# Mutating an antibody Fv against a viral helix-turn-helix protein

The starting design was an antibody Fv modelled against a putative DNA-binding, helix-turn-helix protein from a viral metagenome, its loops gathered around one target helix.

Target: MKRRNDMDVCADILRTVKEKGGAKKTHLVYGANLNFKMVNRYMKRLLIAGLVVHEAGHGSRDRGLYNITEEGETYLKRYMDATDMLGPMVEVSA

Starting design: VH: QVQLVQSGAEVKKPGSSVKVSCKASGGIFRYDVISWVRQAPGQGLEWMGGIKVNLGIANYAQKFQGRVTITADESTSTAYMELSSLRSEDTAVYYCARIDDLILSLAFWGQGTLVTVSS VL: DIQMTQSPSSLSASVGDRVTITCRASQSVDDNLNWYQQKPGKAPKLLIYAADSLQSGVPSRFSGSGSGTDFTLTISSLQPEDFATYYCQQDLLVKQTFGQGTKVEIK

Modelled complex:
């Protein structure tokens, strides 16, 4: 089975963030099947692209949550539309 | 190859404004994130703000909020930083810098523009 | 805002010395910590990104370590061209902050 490409990973992160109504990086380890180093890099990419924002927490132990932006919702919609056009193609051979 | 070329040195009077340009080449400008960083004589680097070109969204350091405006013109591949109500402590070299898409850090820097504010 | 504090502010060293510069963030920046070298009259040059990753074209005598709040830049064997000022910079979120700089001078 081929690994996810960067667009697939970004979509998985955005879906997870949207489904949780906001996510911490630890949520993405399990929700998007990533290790912490990958989470740090992909989240930085999504922040820079404007697809997520970080909402600061209250107090020193609350590091806040990452939320999907309107631009992130658009990315996810367009990603899913493109993927649906191809349909399930090779997944059953694994 | 990515290059950032800035406008020339300027001498300004207190109370006036300056607008520094940063022309980008060697990439696709609309995907750029351009930051502006200044350095007063003998002092350290100070981030002023930045812009995500394709979104037109600018963000500023709190110290400069209300005095700085960062813009970009896709048709000329040029970013601008305008600083208003100039004071003598605004005398500095002003750099533009661009994020490298692969490493996500400021890897490409302009040559710097000296702005001198004096009576 | 996240404050970045470098130590020391300056140091004197000889060619061949091992040099260590530290950077402390006022709150965790995860691995979003960069190191820059700047020589007089020149723009800063990126050395290290993501705390410990070496930028292309940078000699292997430079290395970075740390995560969270405490970070270190190490030059394993100082060369004549390494006399410069070094800055750490956090880029965890949109707003960025530089350390105050560490000047490395010839002894």
């Amino acid at each position: 089975m081929k690994r996810r490409n960067d667009m697939d990973v970004c979509a998985d992160i955005l879906r997870t963030v949207k489904e949780k109504g906001g996510a911490k990086k630890t949520h993405l380890v399990y929700g998007a099947n990533l290790n912490f180093k990958m989470v740090n890099r992909y989240m930085k990419r999504l922040l820079i692209a404007g697809l997520v924002v970080h909402e600061a927490g209250h107090g020193s132990r609350d590091r806040g949550l990452y939320n999907i932006t309107e631009e992130g919702e658009t990315y996810l919609k367009r990603y899913m539309d493109a993927t649906d056009m191809l349909g399930p193609m090779v997944e059953v051979s694994a | 190859q990515v290059q950032l070329v800035q406008s020339g040195a300027e001498v300004k009077k207190p109370g006036s404004s300056v607008k520094v340009s940063c022309k980008a080449s060697g990439g696709i400008f609309r995907y750029d994130v351009i930051s502006w960083v200044r350095q007063a004589p003998g002092q350290g680097l100070e981030w002023m703000g930045g812009i995500k070109v394709n979104l037109g969204i600018a963000n500023y350091a709190q110290k400069f909020q209300g005095r700085v405006t960062i813009t970009a013109d896709e048709s000329t591949s040029t970013a601008y930083m305008e600083l208003s109500s100039l004071r003598s402590e605004d005398t500095a070299v002003y750099y533009c810098a661009r994020i490298d898409d692969l490493i996500l850090s400021l890897a490409f820097w302009g040559q710097g523009t000296l702005v001198t504010v004096s009576s | 805002d996240i404050q970045m504090t470098q130590s020391p502010s300056s140091l004197s060293a000889s060619v061949g010395d091992r040099v260590t510069i530290t950077c402390r963030a006022s709150q965790s920046v995860d691995d979003n910590l960069n190191w820059y070298q700047q020589k007089p009259g020149k723009a800063p040059k990126l050395l290290i990104y993501a705390a410990d990753s070496l930028q292309s074209g940078v000699p292997s005598r430079f290395s970075g370590s740390g995560s969270g709040t405490d970070f270190t830049l190490t030059i394993s064997s100082l060369q004549p061209e390494d006399f410069a000022t070094y800055y750490c910079q956090q880029d965890l979120l949109v707003k960025q902050t530089f350390g105050q700089g560490t000047k490395v001078e010839i002894k």

Residues are numbered sequentially along each chain. In CDR-H3, VH Leu104 lay against target Lys44, Arg45 and Ile48, and backbone hydrogen bonds joined the loop to Arg41, Lys44 and Arg45. VL aspartates formed salt bridges: Asp30 with target Lys25 and Arg63, Asp31 and Asp52 with Lys37, and Asp91 with Lys44.

Each round mutated the template, the best design so far, and was compared with it. All structures and effects came from computational prediction, not from measurement.

## Round 1: VL D31A/L92S

VL D31A/L92S was predicted to bind worse. Alanine gave up the bridge from VL Asp31 to target Lys37 and only grazed Asn40. VL Leu92 had made little contact, but neighbouring Leu93 now lost its hold on target Leu47. A new hydrogen bond from VL Asn32 to Asn40 apparently did not compensate, and the template stayed.

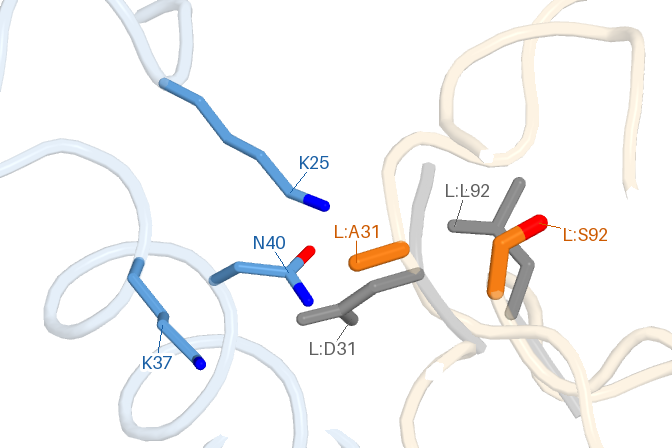
VL D31A/L92S near target Lys25, Lys37 and Asn40, with old side chains gray, new ones orange and target residues blue. Each close-up shows one of several predicted models, with close polar atoms joined by dashes; only those that persist from model to model count as bonds in the text.

## Round 2: VL D52Y/D91N

VL D52Y/D91N brought a large predicted loss. The model could not place the variant reliably, so its contacts were unknown. Both mutations removed a carboxylate that had paired with a target lysine, Lys37 and Lys44 respectively, which was a plausible cause.

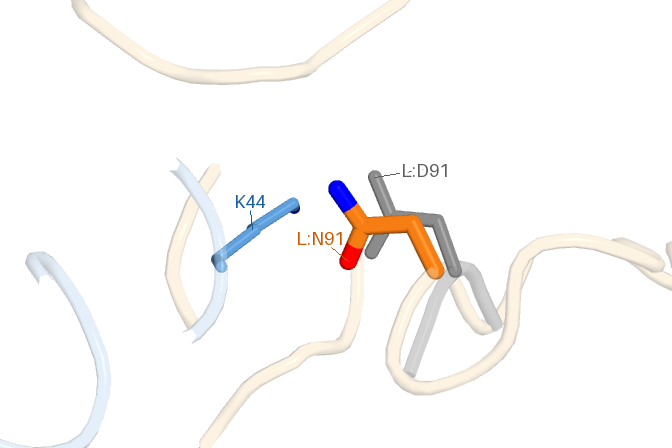
VL D91N beside target Lys44, with the variant laid onto the template's pose.

## Round 3: VL D52Y/D91Q

With VL D52Y/D91Q, the Fv was again far less likely to bind, by the model, and its position was uncertain. Glutamine reaches further than asparagine but is equally unable to form a salt bridge with target Lys44. Since both rounds included D52Y, the cost of losing VL Asp91 could not be separated out.

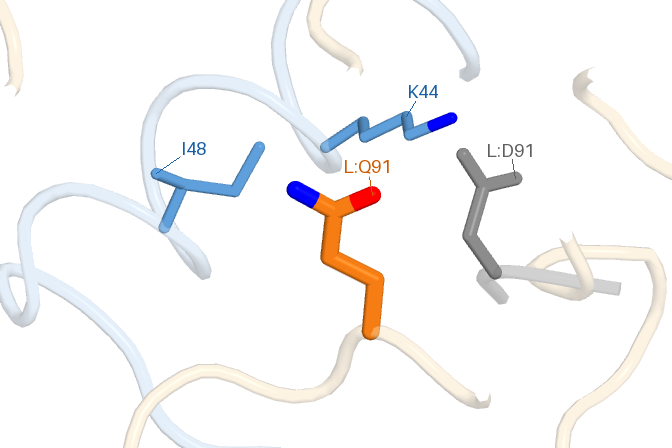
VL D91Q with target Lys44 and Ile48.

## Round 4: VH L104E and VL S28Y

VH L104E with VL S28Y was computed to be strongly unfavorable, and no dependable pose emerged. VH Leu104 had rested on target Ile48 and the stems of Lys44 and Arg45. Despite the nearby positive charges, glutamate probably suited this greasy spot poorly. VL Ser28 had only brushed Arg63, though a bulky tyrosine there may also have interfered.

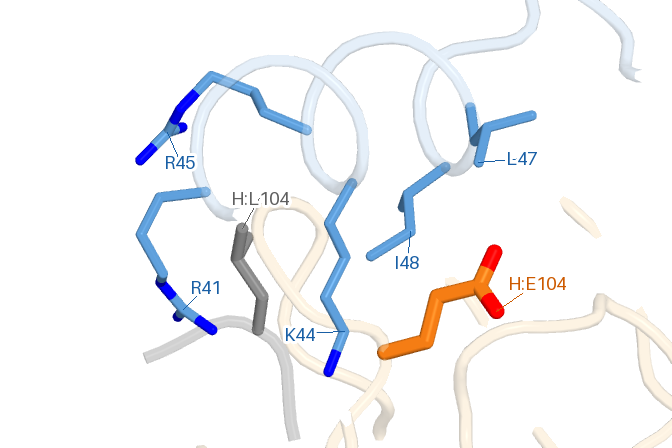
VH L104E among target Lys44, Arg45 and Ile48, with the variant laid onto the template's pose.

## Round 5: VL D30G/L92W

VL D30G/L92W was predicted to diminish binding. Glycine made no lasting contact where VL Asp30 had bridged target Lys25 and Arg63, and the tryptophan, for all its size, merely skimmed Tyr66. VH Lys52 gained contact with target Ile48, but the lost charge pairing likely mattered more.

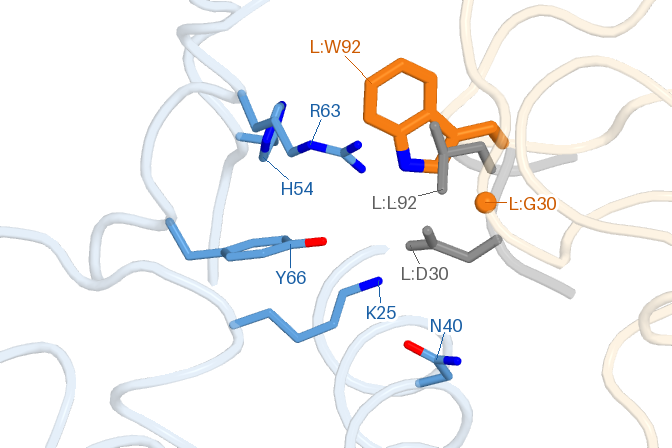
VL D30G/L92W near target Lys25, Arg63 and Tyr66.

## Round 6: VH I99F and VL D30E

Combining VH I99F with VL D30E gave a steep predicted loss, with no trustworthy placement. Glutamate kept the charge facing target Lys25 and Arg63 but lengthened its reach, while phenylalanine added bulk where VH Ile99 had met Ile48. Either could have spoiled the fit.

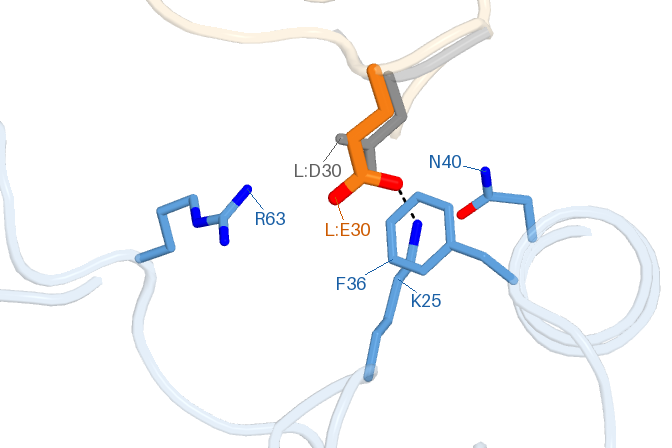
VL D30E near target Lys25, Asn40 and Arg63.

## Round 7: VL D52G/L93E

VL D52G/L93E was predicted to bind much worse, and the model could not settle on a pose. Glycine removed the charge paired with target Lys37. Glutamate replaced a leucine lying on target Leu47 and His54, where a carboxylate would probably be costly to bury.

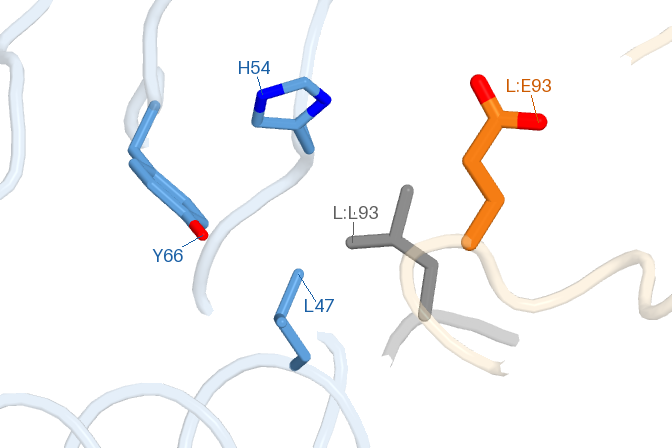
VL L93E beside target Leu47, His54 and Tyr66.

## Round 8: VL D30Y/D91W

By the model, VL D30Y/D91W was far less likely to bind. Its pose was too uncertain to read, but large aromatics had displaced the aspartates serving target Lys25, Arg63 and Lys44. Lost charge and crowding were both possible explanations.

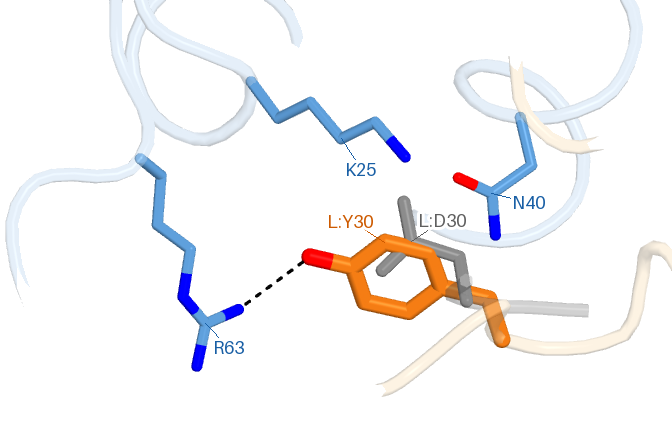
VL D30Y near target Lys25, Asn40 and Arg63.

## Round 9: VH K52D/L55S

VH K52D/L55S was computed to be highly unfavorable and could not be placed with confidence. In CDR-H2, Lys52 had leaned on target Ala49 and Leu55 on Glu71. Shortening both side chains may have withdrawn that support, and the new aspartate may have been repelled by Glu71. The starting design remained the template.

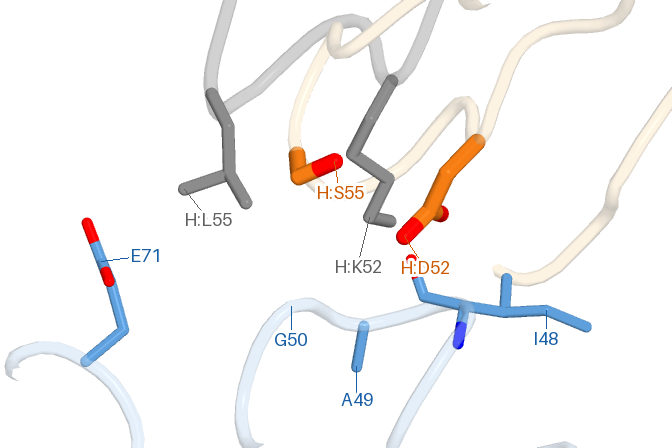
VH K52D/L55S near target Ile48, Ala49 and Glu71.

## Round 10: VH D101E and VL N32F

VH D101E with VL N32F was predicted to boost binding and became the template. VL Asn32 had scarcely reached target Lys25 and Lys44, whereas phenylalanine nestled against Asn40, Met43, Lys44 and Leu47. VH Glu101 simply kept the backbone hydrogen bond to Arg45, so the ring burying this partly hydrophobic patch seemed the likelier cause, although it was never tested alone.

The pose also shifted. VH Ser105 gained a hydrogen bond to target Lys44, VL Gln27 met Ala56, and VL Ser28 bonded to the backbone of Arg63. VH Ile99 left Ile48, and VL Asp31 exchanged Lys37 and Asn40 for Lys25 and Arg63.

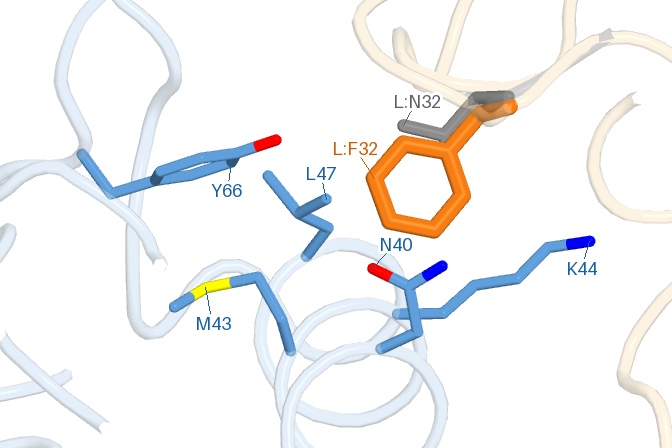
VL N32F against target Asn40, Met43, Lys44 and Leu47, with the old binder laid onto the new pose.

## Round 11: VL Q27I/D30I

VL Q27I/D30I was a predicted loss against the new template. Ile27 drew back from target Ala56, and Ile30 could reproduce neither the aspartate's bridges to Lys25 and Arg63 nor its hydrogen bond to Tyr66. VL Ser28 released Arg63, while Asp31 returned to Lys37 and Asn40. Nonpolar side chains seemed unable to hold CDR-L1 on this polar surface.

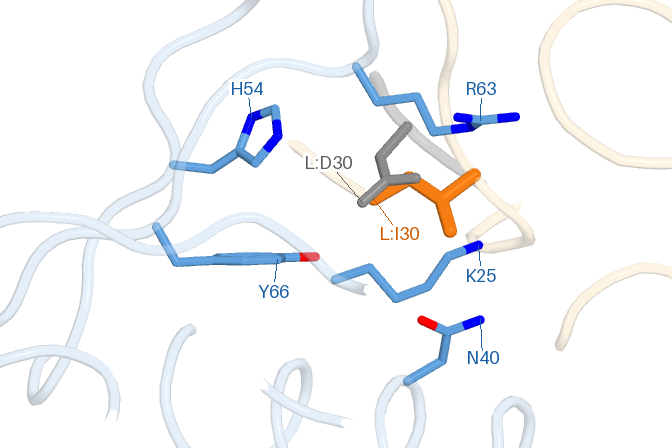
VL D30I near target Lys25, Arg63 and Tyr66.

## Round 12: VH K52R/A58T

VH K52R/A58T left predicted binding about unchanged. Arginine kept the lysine's contact with target Ile48 and added Ala49, including a hydrogen bond to its backbone, while VH residue 58 stayed clear of the target. The contacts did not explain why this brought no benefit, and the template was retained.

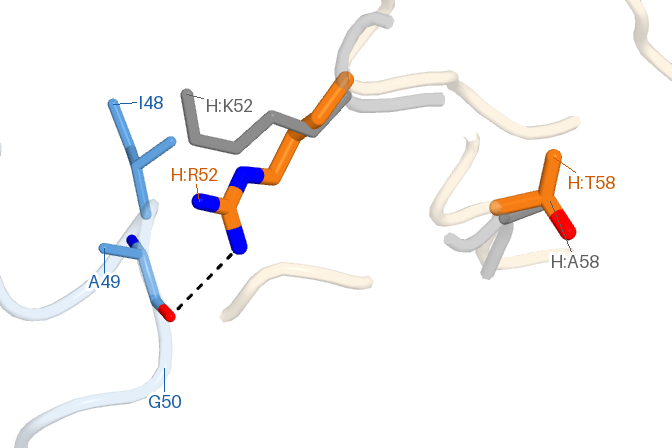
VH K52R/A58T near target Ile48, Ala49 and Gly50.

## Round 13: VH K52R and VL L93R

Pairing VH K52R with VL L93R was computed to be essentially neutral, so neither was kept. VH Arg52 again bonded to the backbone of target Ala49. In this pose VL residue 93 had no steady contact as leucine or arginine, which probably explained the tolerance. VL Asp91 and Leu92 gained packing against Lys44 and Leu47 without apparent benefit.

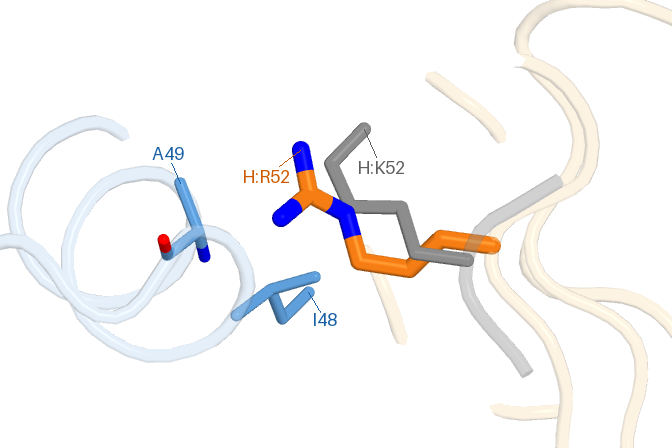
VH K52R beside target Ile48 and Ala49.

## Round 14: VH L102K and VL D31N

VH L102K with VL D31N was predicted to bind better, and both were carried forward. VL residue 31 traded salt bridges with target Lys25 and Arg63 for hydrogen bonds to Lys25 and Asn40. With VL Asp30 already pairing with those basic residues, a neutral amide may have fitted better than another charge, while offering bonds that alanine could not. VH Lys102, like the leucine, only grazed Arg41, and VH Glu101 lost its bond to Arg45. Neither mutation could be credited alone.

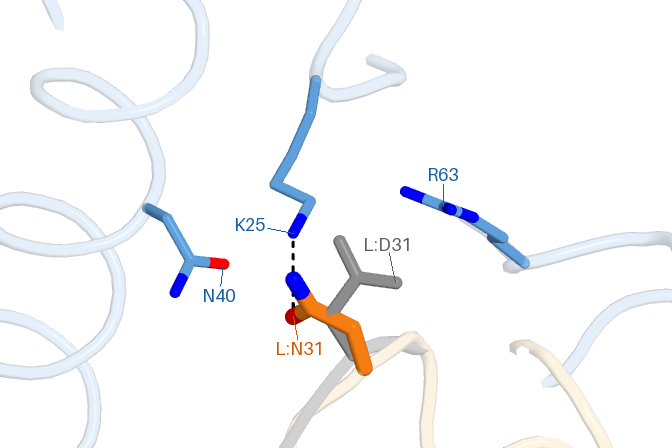
VL D31N with target Lys25, Asn40 and Arg63.

## Round 15: VH L104A and VL D30Y

VH L104A with VL D30Y was predicted to diminish binding sharply, and the pose became unreliable. Alanine was presumably too small to cover target Lys44, Arg45 and Ile48 as leucine had, and tyrosine lacked the aspartate's charge for Lys25 and Arg63.

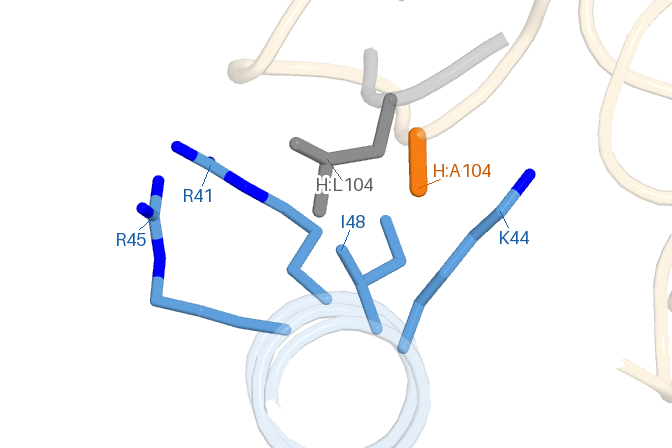
VH L104A near target Lys44, Arg45 and Ile48, with the variant laid onto the template's pose.

## The resulting design and what the target wants

The best design came from round 14 and carried VH D101E/L102K and VL D31N/N32F. It was predicted to bind far better than the start, with moderate confidence in its interface.

Final design: VH: QVQLVQSGAEVKKPGSSVKVSCKASGGIFRYDVISWVRQAPGQGLEWMGGIKVNLGIANYAQKFQGRVTITADESTSTAYMELSSLRSEDTAVYYCARIDEKILSLAFWGQGTLVTVSS VL: DIQMTQSPSSLSASVGDRVTITCRASQSVDNFLNWYQQKPGKAPKLLIYAADSLQSGVPSRFSGSGSGTDFTLTISSLQPEDFATYYCQQDLLVKQTFGQGTKVEIK

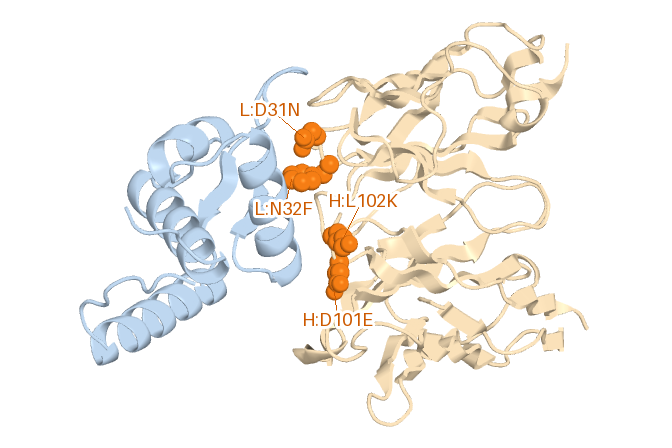
The whole final complex, with the target pale blue, the binder pale orange and side chains that differ from the start as orange spheres.

Because mutations came in pairs, the preferences at single positions remain inferences. The predictions favored hydrophobic cover on the target helix: leucine at VH 104 over Lys44, Arg45 and Ile48, and phenylalanine at VL 32 over Asn40, Lys44 and Leu47, with VL Leu92 against Leu47 and His54. Around these they favored aspartate at VL 30 for Lys25, Arg63 and Tyr66, aspartate at VL 91 for Lys44, and asparagine at VL 31 for Lys25 and Asn40. Small hydroxyl residues added hydrogen bonds, VH Ser105 to Lys44 and VL Ser28 to the loop at Asp62 and Arg63, while lysine and arginine served about equally at VH 52.

The predictions argued against shrinking or charging VH Leu104, shortening VH Lys52 and Leu55 together, or replacing VL Asp30, Asp52 or Asp91, since every variant that did so fared worse. Although the target surface was basic, they favored well-placed carboxylates beside hydrophobic packing over simply adding negative charge.